Editing a nanobody against a bacterial high-potential iron-sulfur protein domain

The starting design is a 121-residue nanobody, modelled against a bacterial protein with a high-potential iron-sulfur protein family domain. All structures and outcomes here are computed predictions, and none is a measurement.

Target: MAQSTTELKKRAEEVDLSAESTNDDICGNCKYYQEMTDGIGYCAHRQVDMVVGEPWWCKLWEPDKETEAARKKG

Starting design: QVQLQESGGGLVQAGGSLRLSCAASGRTFSIDYYGWFRQAPGTEREFVAAIRTSNGSTYYADSVKGRFTISIDKAKNTVYLQMNSLKPEDTAVYYCAAIDIDSGGIIFDYWGQGTQVTVSS

Predicted structure:
Amino acid sequence: MAQSTTELKKRAEEVDLSAESTNDDICGNCKYYQEMTDGIGYCAHRQVDMVVGEPWWCKLWEPDKETEAARKKG
Amino acid sequence: QVQLQESGGGLVQAGGSLRLSCAASGRTFSIDYYGWFRQAPGTEREFVAAIRTSNGSTYYADSVKGRFTISIDKAKNTVYLQMNSLKPEDTAVYYCAAIDIDSGGIIFDYWGQGTQVTVSS
Repeated sequence: MAQSTTELKKRAEEVDLSAESTNDDICGNCKYYQEMTDGIGYCAHRQVDMVVGEPWWCKLWEPDKETEAARKKG
Repeated sequence: QVQLQESGGGLVQAGGSLRLSCAASGRTFSIDYYGWFRQAPGTEREFVAAIRTSNGSTYYADSVKGRFTISIDKAKNTVYLQMNSLKPEDTAVYYCAAIDIDSGGIIFDYWGQGTQVTVSS
């Protein structure tokens, strides 16, 4: 049994980390996302601090610079 | 089920080299990637390098490309980070991580306790 998984599950629950987003806000366009490979990256938010899927989402999402700029023009 | 132990950190002068090691034990057969991350005081932890276990593909943060090399010795279950041309900005605690992605796409992270690297000018 992976006990480190228990800690990660607690953090995931606290921030409503989800493998699917209901809109265009995803980890991949979040300011805290650091791309590692295609499809996965590291979320540097202190309350998350784990590897996540690019299409995932959590309630702490904030737009990265590119997304913020694009949405201001629209 | 995966335990990681880093070693090889220390004090080194700018321009120098250092090699970090990460010994992995436990159920290592399921690990898809090993990675190195680092964190300096007052900053967010940042990705440094990763290696895919299935085919040996490597990935690097822009800040370390050309200076750092990740590698793995599968016989010893040991991951290395060769750090060359070190700069004071490389000063940080370096963490080894193992990433297991299951068939449902769920990601499990295993982290070491970290090793300090200090680069003096």

Numbering runs sequentially along each chain rather than by an antibody scheme. The nanobody sits side-on, with its framework against the target's strands. Binder F37, F47 and W111 cover target M36 and Y42, binder R45 and F47 make backbone hydrogen bonds to target Q34, and R45 also forms a salt bridge with target D49. Binder Y33 in CDR1 and Y59 in CDR2 lie against target T37. In CDR3, I99, I101 and I107 share a hydrophobic patch made of target I40, V51, V52 and W56, while D109 hydrogen-bonds to the backbone of target V51. Each trial edits the binder and is compared with the reference, the best design so far.

Trial 1 combines I99→L and Y110→I in CDR3, and is predicted to diminish binding sharply. I99 rests against target V51, while Y110 only grazes target S4 and T5. The variant has no reliable pose, so its contacts cannot be read. Leucine branches farther from the backbone than isoleucine and may fit differently, but either edit could be responsible.

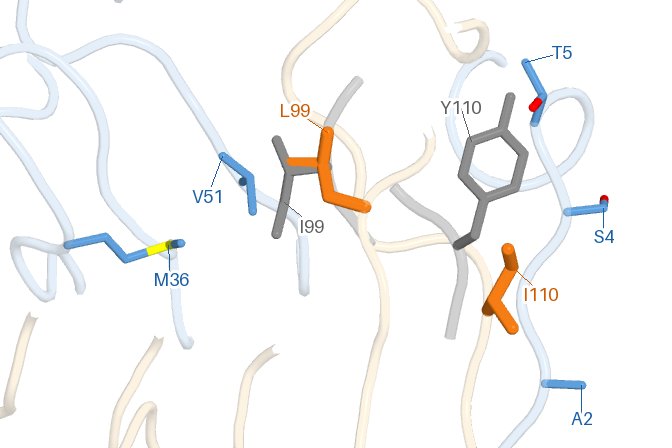
I99→L and Y110→I near target S4, T5, M36 and V51, with old side chains gray, new ones orange and target residues blue. Dashes in these pictures mark polar contacts in a single prediction; the discussion ignores those that don't recur across predictions.

Trial 2, with A50→V and Y59→F in CDR2, scores far below the reference. A50 just reaches target M36, and Y59 lies against target T37. Again the model cannot place the binder with confidence. Valine adds bulk and phenylalanine removes a hydroxyl, and this pair does not separate the two effects.

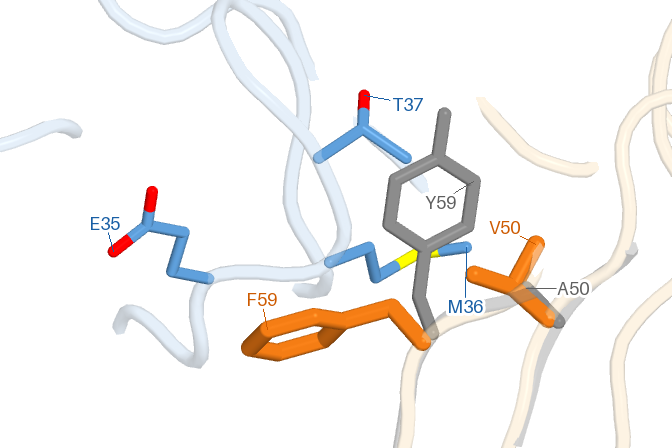
A50→V and Y59→F, laid onto the earlier pose, with target E35, M36 and T37.

Trial 3 makes N55→D in CDR2 and D109→N in CDR3, and the modelled interface improves. Position 55 has no lasting target contact in either form. N109 keeps the aspartate's contacts with target M50 and V51, including the hydrogen bond, and also reaches target L8, while binder F108 leaves target T5. A neutral amide may suit this largely nonpolar site better than a charge, though the pair alone cannot establish that. Both edits enter the reference.

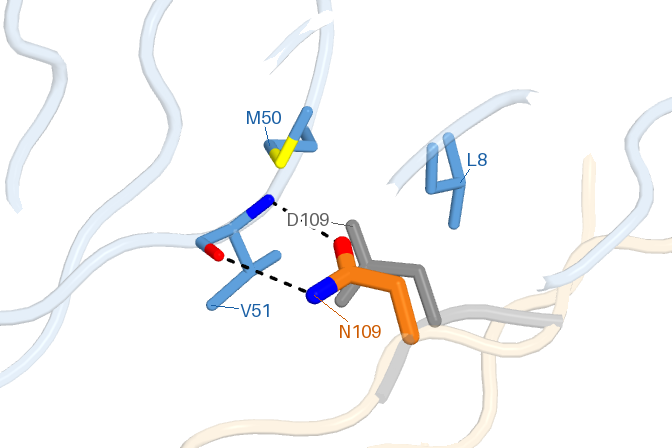
D109→N with target L8, M50 and V51.

Trial 4 is the single CDR3 edit I106→W, which is predicted to boost binding. The isoleucine makes no persistent contact, whereas the tryptophan lies against target L17, A19 and W56. Its broad indole ring probably buries hydrophobic surface that the shorter side chain cannot reach. W106 is carried forward.

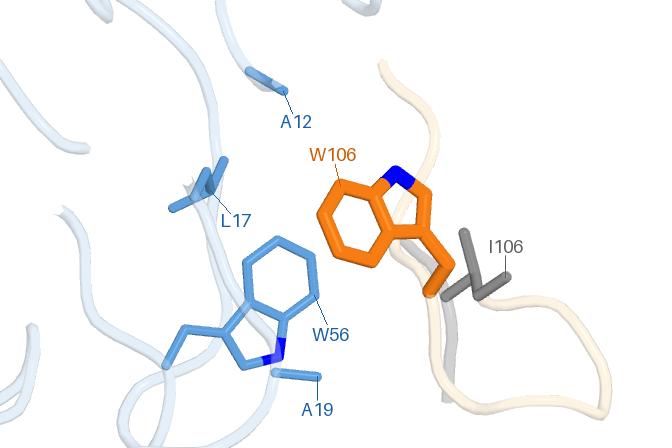
I106→W with target A12, L17, A19 and W56.

In trial 5, I99→V and Y110→R together score about level with the reference. Valine keeps the contact with target V51. Y110, which by now rests on target T5, gives way to an arginine that touches target Q3 and hydrogen-bonds to its backbone. Binder F108 picks up target T5 and L8 and binder I107 gains target V51, while N109 loses target L8. These exchanges appear to balance, and neither edit is kept.

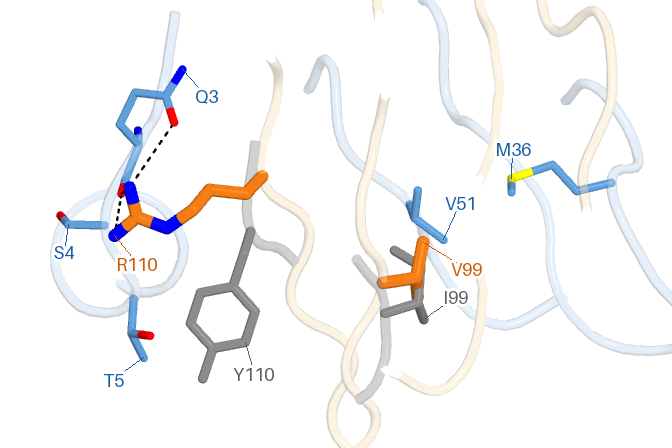
I99→V and Y110→R with target Q3, S4, T5, M36 and V51.

With Y33→H and I99→A in trial 6, the modelled interface deteriorates badly. Y33 covers target T37 and I40, and I99 covers target V51, but neither replacement holds a contact. The pose shifts, with binder W106 leaving target L17 for M36 and I40, and binder F37 losing target M36. Shrinking both side chains probably removes too much nonpolar support.

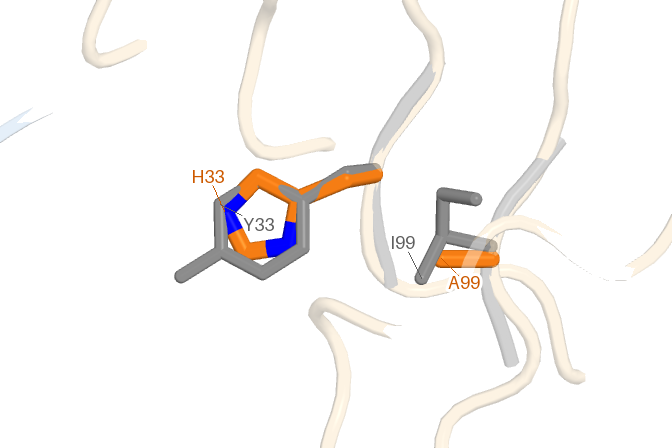
Y33→H and I99→A, with the old binder laid onto the new pose and no target residue close enough to draw.

Trial 7 pairs Y33→A with I107→E and scores well below the reference. Alanine loses target T37 and only brushes I40. In the reference, I107 nestles among target I40, V52 and W56, but glutamate leaves that patch and merely skims target T5. Burying a carboxylate among such residues is costly, which may explain the move, although the missing tyrosine ring could matter as much.

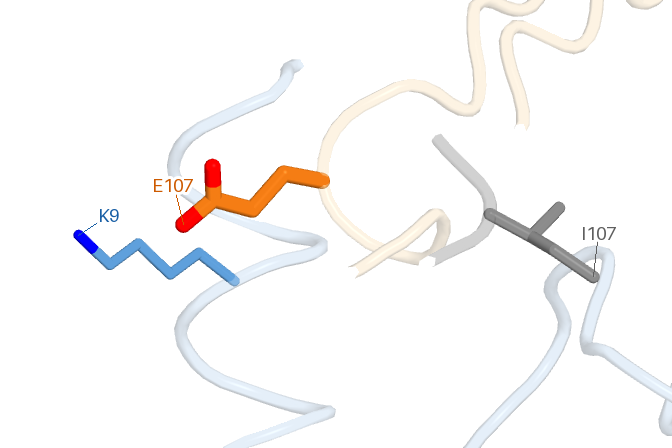
I107→E and target K9, with the old binder laid onto the new pose.

Trial 8 tests N109→D alone, and the edit is predicted to diminish binding greatly. Asparagine touches target L8 and V51 and hydrogen-bonds to the V51 backbone, while aspartate keeps only a glancing contact with target S4. The pose shifts, and binder I101, W106 and Y110 lose target I40, L17 and T5, respectively. The two side chains are nearly the same size, so the likely cause is the negative charge, close to nonpolar residues and target D49, or the loss of the amide's hydrogen-bond donor. This also suggests that D109→N drove the gain in trial 3.

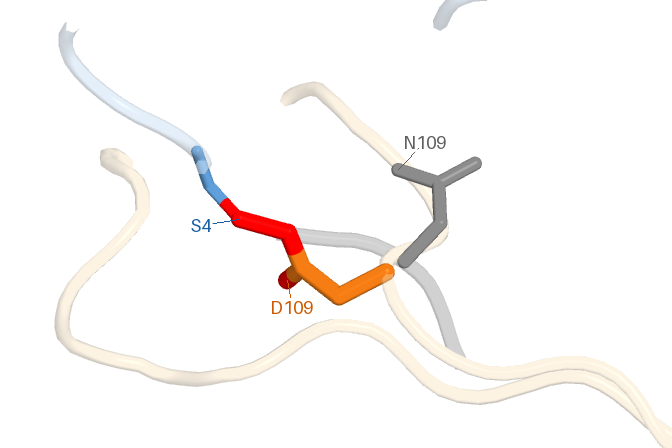
N109→D and target S4, with the old binder laid onto the new pose.

Trial 9, W106→G, scores below the reference. Glycine gives up the ring's contacts with target L17, A19 and W56, and new contacts from binder I107 to target V51 and binder N109 to target M50 do not make up for them. Together with trial 4, this points to the tryptophan's reach as the useful feature.

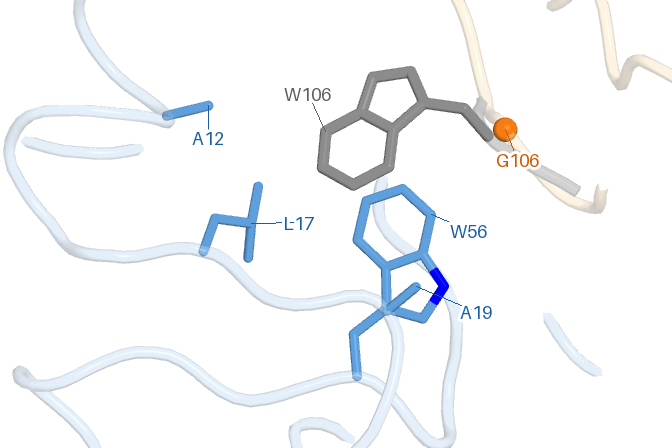
W106→G with target A12, L17, A19 and W56.

Trial 10 brings Y33→I and, in CDR3, G105→D, and the modelled interface deteriorates severely. Before the edits, Y33 spans target T37 and I40, and G105 sits at the edge of target W56. No dependable pose emerges afterward. A branched side chain at 33 or an acid beside the hydrophobic patch could each be at fault.

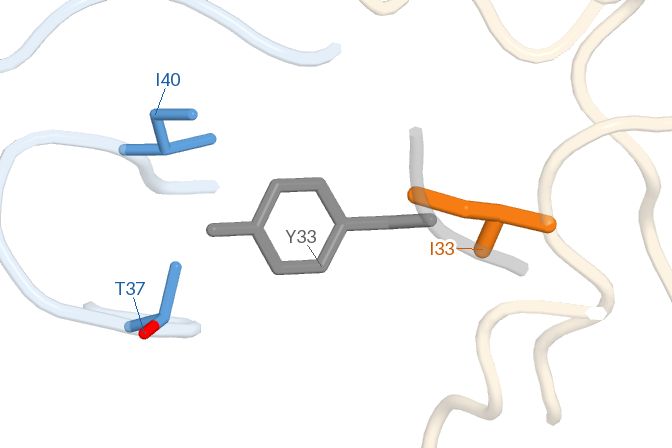
Y33→I with target T37 and I40.

Trial 11 makes G105→Y alone and leaves predicted binding essentially unchanged. Like glycine, tyrosine only brushes target W56, adding a light touch on target A19. Its neighbour W106 loses target L17 but gains target L8, K9 and A12, and binder Y110 loses target T5. Position 105 seems to have room for a ring without profiting from it, and the reference keeps glycine.

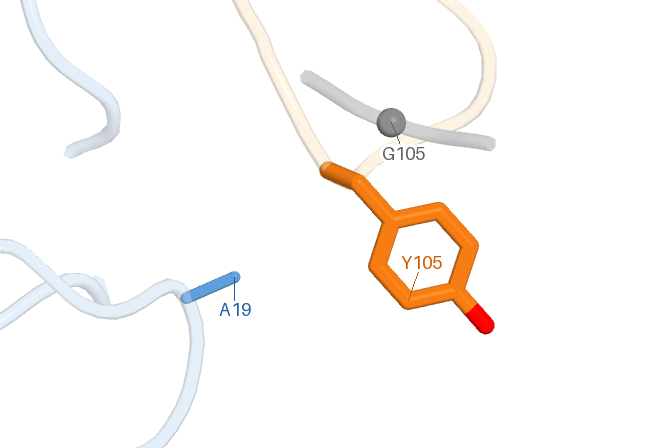
G105→Y with target A19.

Trial 12 is A50→I by itself, and it scores far below the reference. Alanine makes only faint contact with target M36, yet with isoleucine the complex has no trustworthy pose. Valine here accompanied a similar result in trial 2. A plausible reading is that β-branched bulk at 50 crowds either target M36 or the binder residues around it.

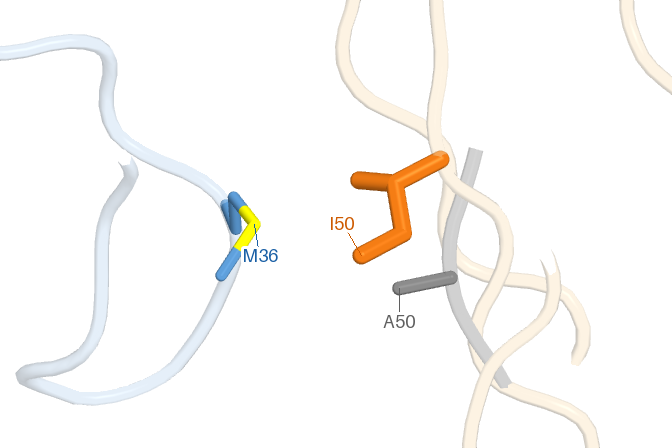
A50→I with target M36.

Trial 13 joins G104→E with N109→D and is predicted to diminish binding steeply. Position 104 stays clear of the target in both forms. This time D109 keeps the hydrogen bond to target V51 and trades target L8 for M50, while binder W106 loses target L17 and W56. That hydrogen bond is evidently not enough. The outcome fits a penalty for aspartate at 109, though the glutamate may also disturb the loop.

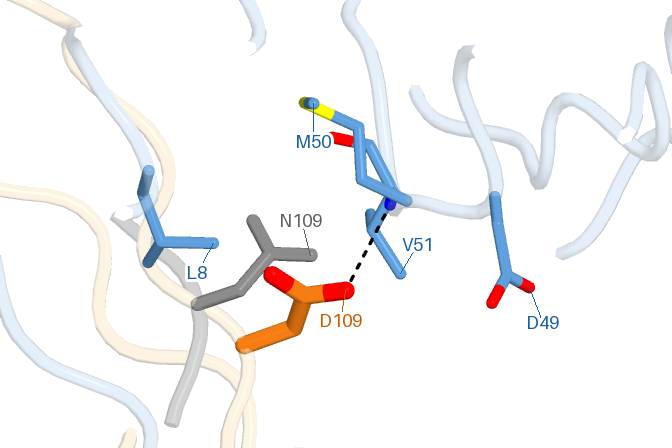
N109→D with target L8, D49, M50 and V51.

In trial 14, Y33→L and the CDR3 edit F108→H are made together, and the modelled interface improves. Leucine keeps target I40 and releases T37, which now forms hydrogen bonds with binder R52 and Y59. Neither residue at 108 has a stable contact. Binder I107 gains target V51, while I101 loses target I40 and N109 loses target L8. The smaller leucine may give polar partners access to T37, but the gain cannot be assigned to one edit. Both join the reference.

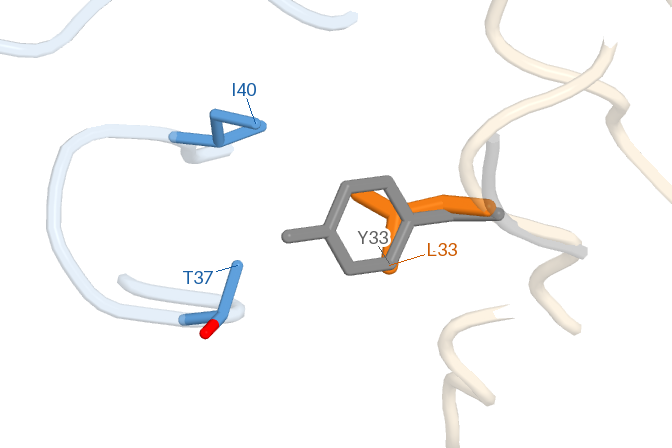
Y33→L with target T37 and I40.

Trial 15, L33→I with I99→S, scores much lower than the reference. Isoleucine still meets target I40, but serine scarcely reaches target V51, and binder R45 loses a hydrogen bond to target Y42. A small polar residue probably covers V51 poorly. However, isoleucine at 33 was also part of the large drop in trial 10, so either edit may contribute.

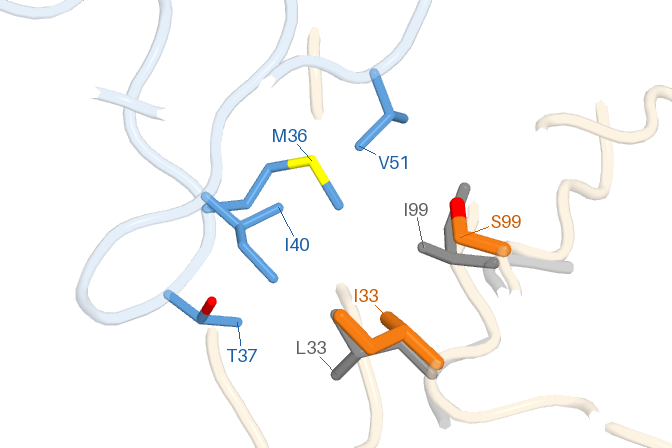
L33→I and I99→S with target M36, T37, I40 and V51.

Trial 16 makes W106→F and N109→D, and is predicted to diminish binding heavily. Phenylalanine holds none of the tryptophan's contacts with target L17, A19 and W56. D109 keeps the hydrogen bond to target V51 and adds M50, but binder R45 loses its hydrogen bond to target Y42, and binder Y110 and W111 leave target T5 and Q3. Since aspartate at 109 causes a large drop by itself, the cost of the smaller ring is uncertain.

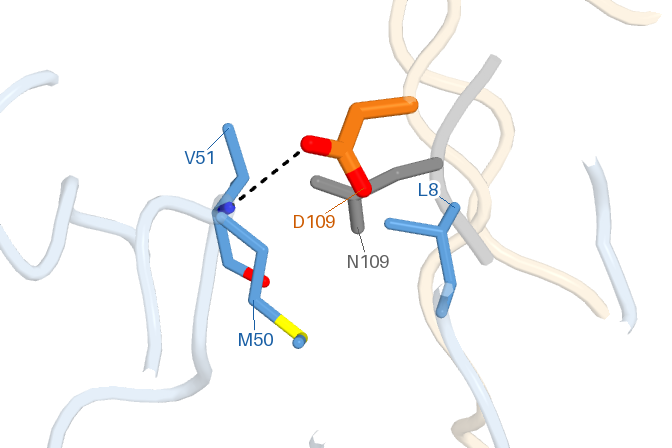
N109→D with target L8, M50 and V51.

The best design is the one from trial 14, carrying Y33→L, N55→D, I106→W, F108→H and D109→N. It scores far above the start, and its interface is predicted with confidence.

Final design: QVQLQESGGGLVQAGGSLRLSCAASGRTFSIDLYGWFRQAPGTEREFVAAIRTSDGSTYYADSVKGRFTISIDKAKNTVYLQMNSLKPEDTAVYYCAAIDIDSGGWIHNYWGQGTQVTVSS

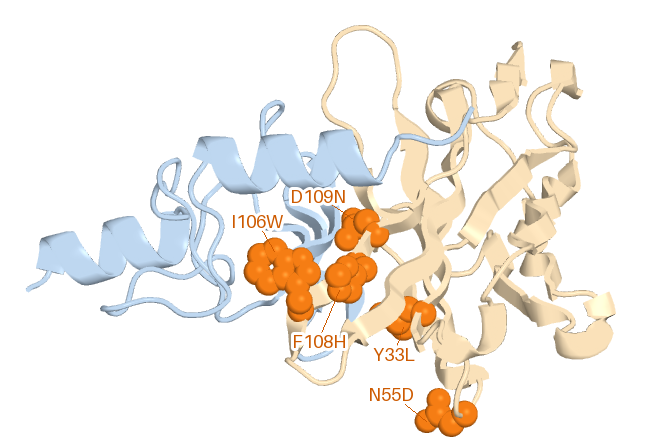
The whole final complex, with the target pale blue, the binder pale orange and side chains that differ from the start as orange spheres.

For this target, the predictions favor a framework that covers its strands, with binder F37, F47 and W111 over target M36 and Y42, and binder R45 paired with target D49. These positions were never edited, so their importance is inferred from contacts. The clearest preferences are tryptophan at binder 106, reaching target L17, A19 and W56, a neutral asparagine at 109 against the target V51 backbone, and a small alanine at 50 beside target M36. Paired edits give weaker support for isoleucine or valine at 99 on target V51, a hydrophobic residue at 107 among target V51, V52 and W56, and leucine at 33 on target I40, with binder R52 and Y59 hydrogen-bonding to target T37. Positions 105 and 110 show some tolerance, and D55 and H108 have no demonstrated role. The predictions argue against aspartate at 109, branched bulk at 50 and loss of the large ring at 106, and more tentatively against an acid at 107 or a small or polar residue at 99.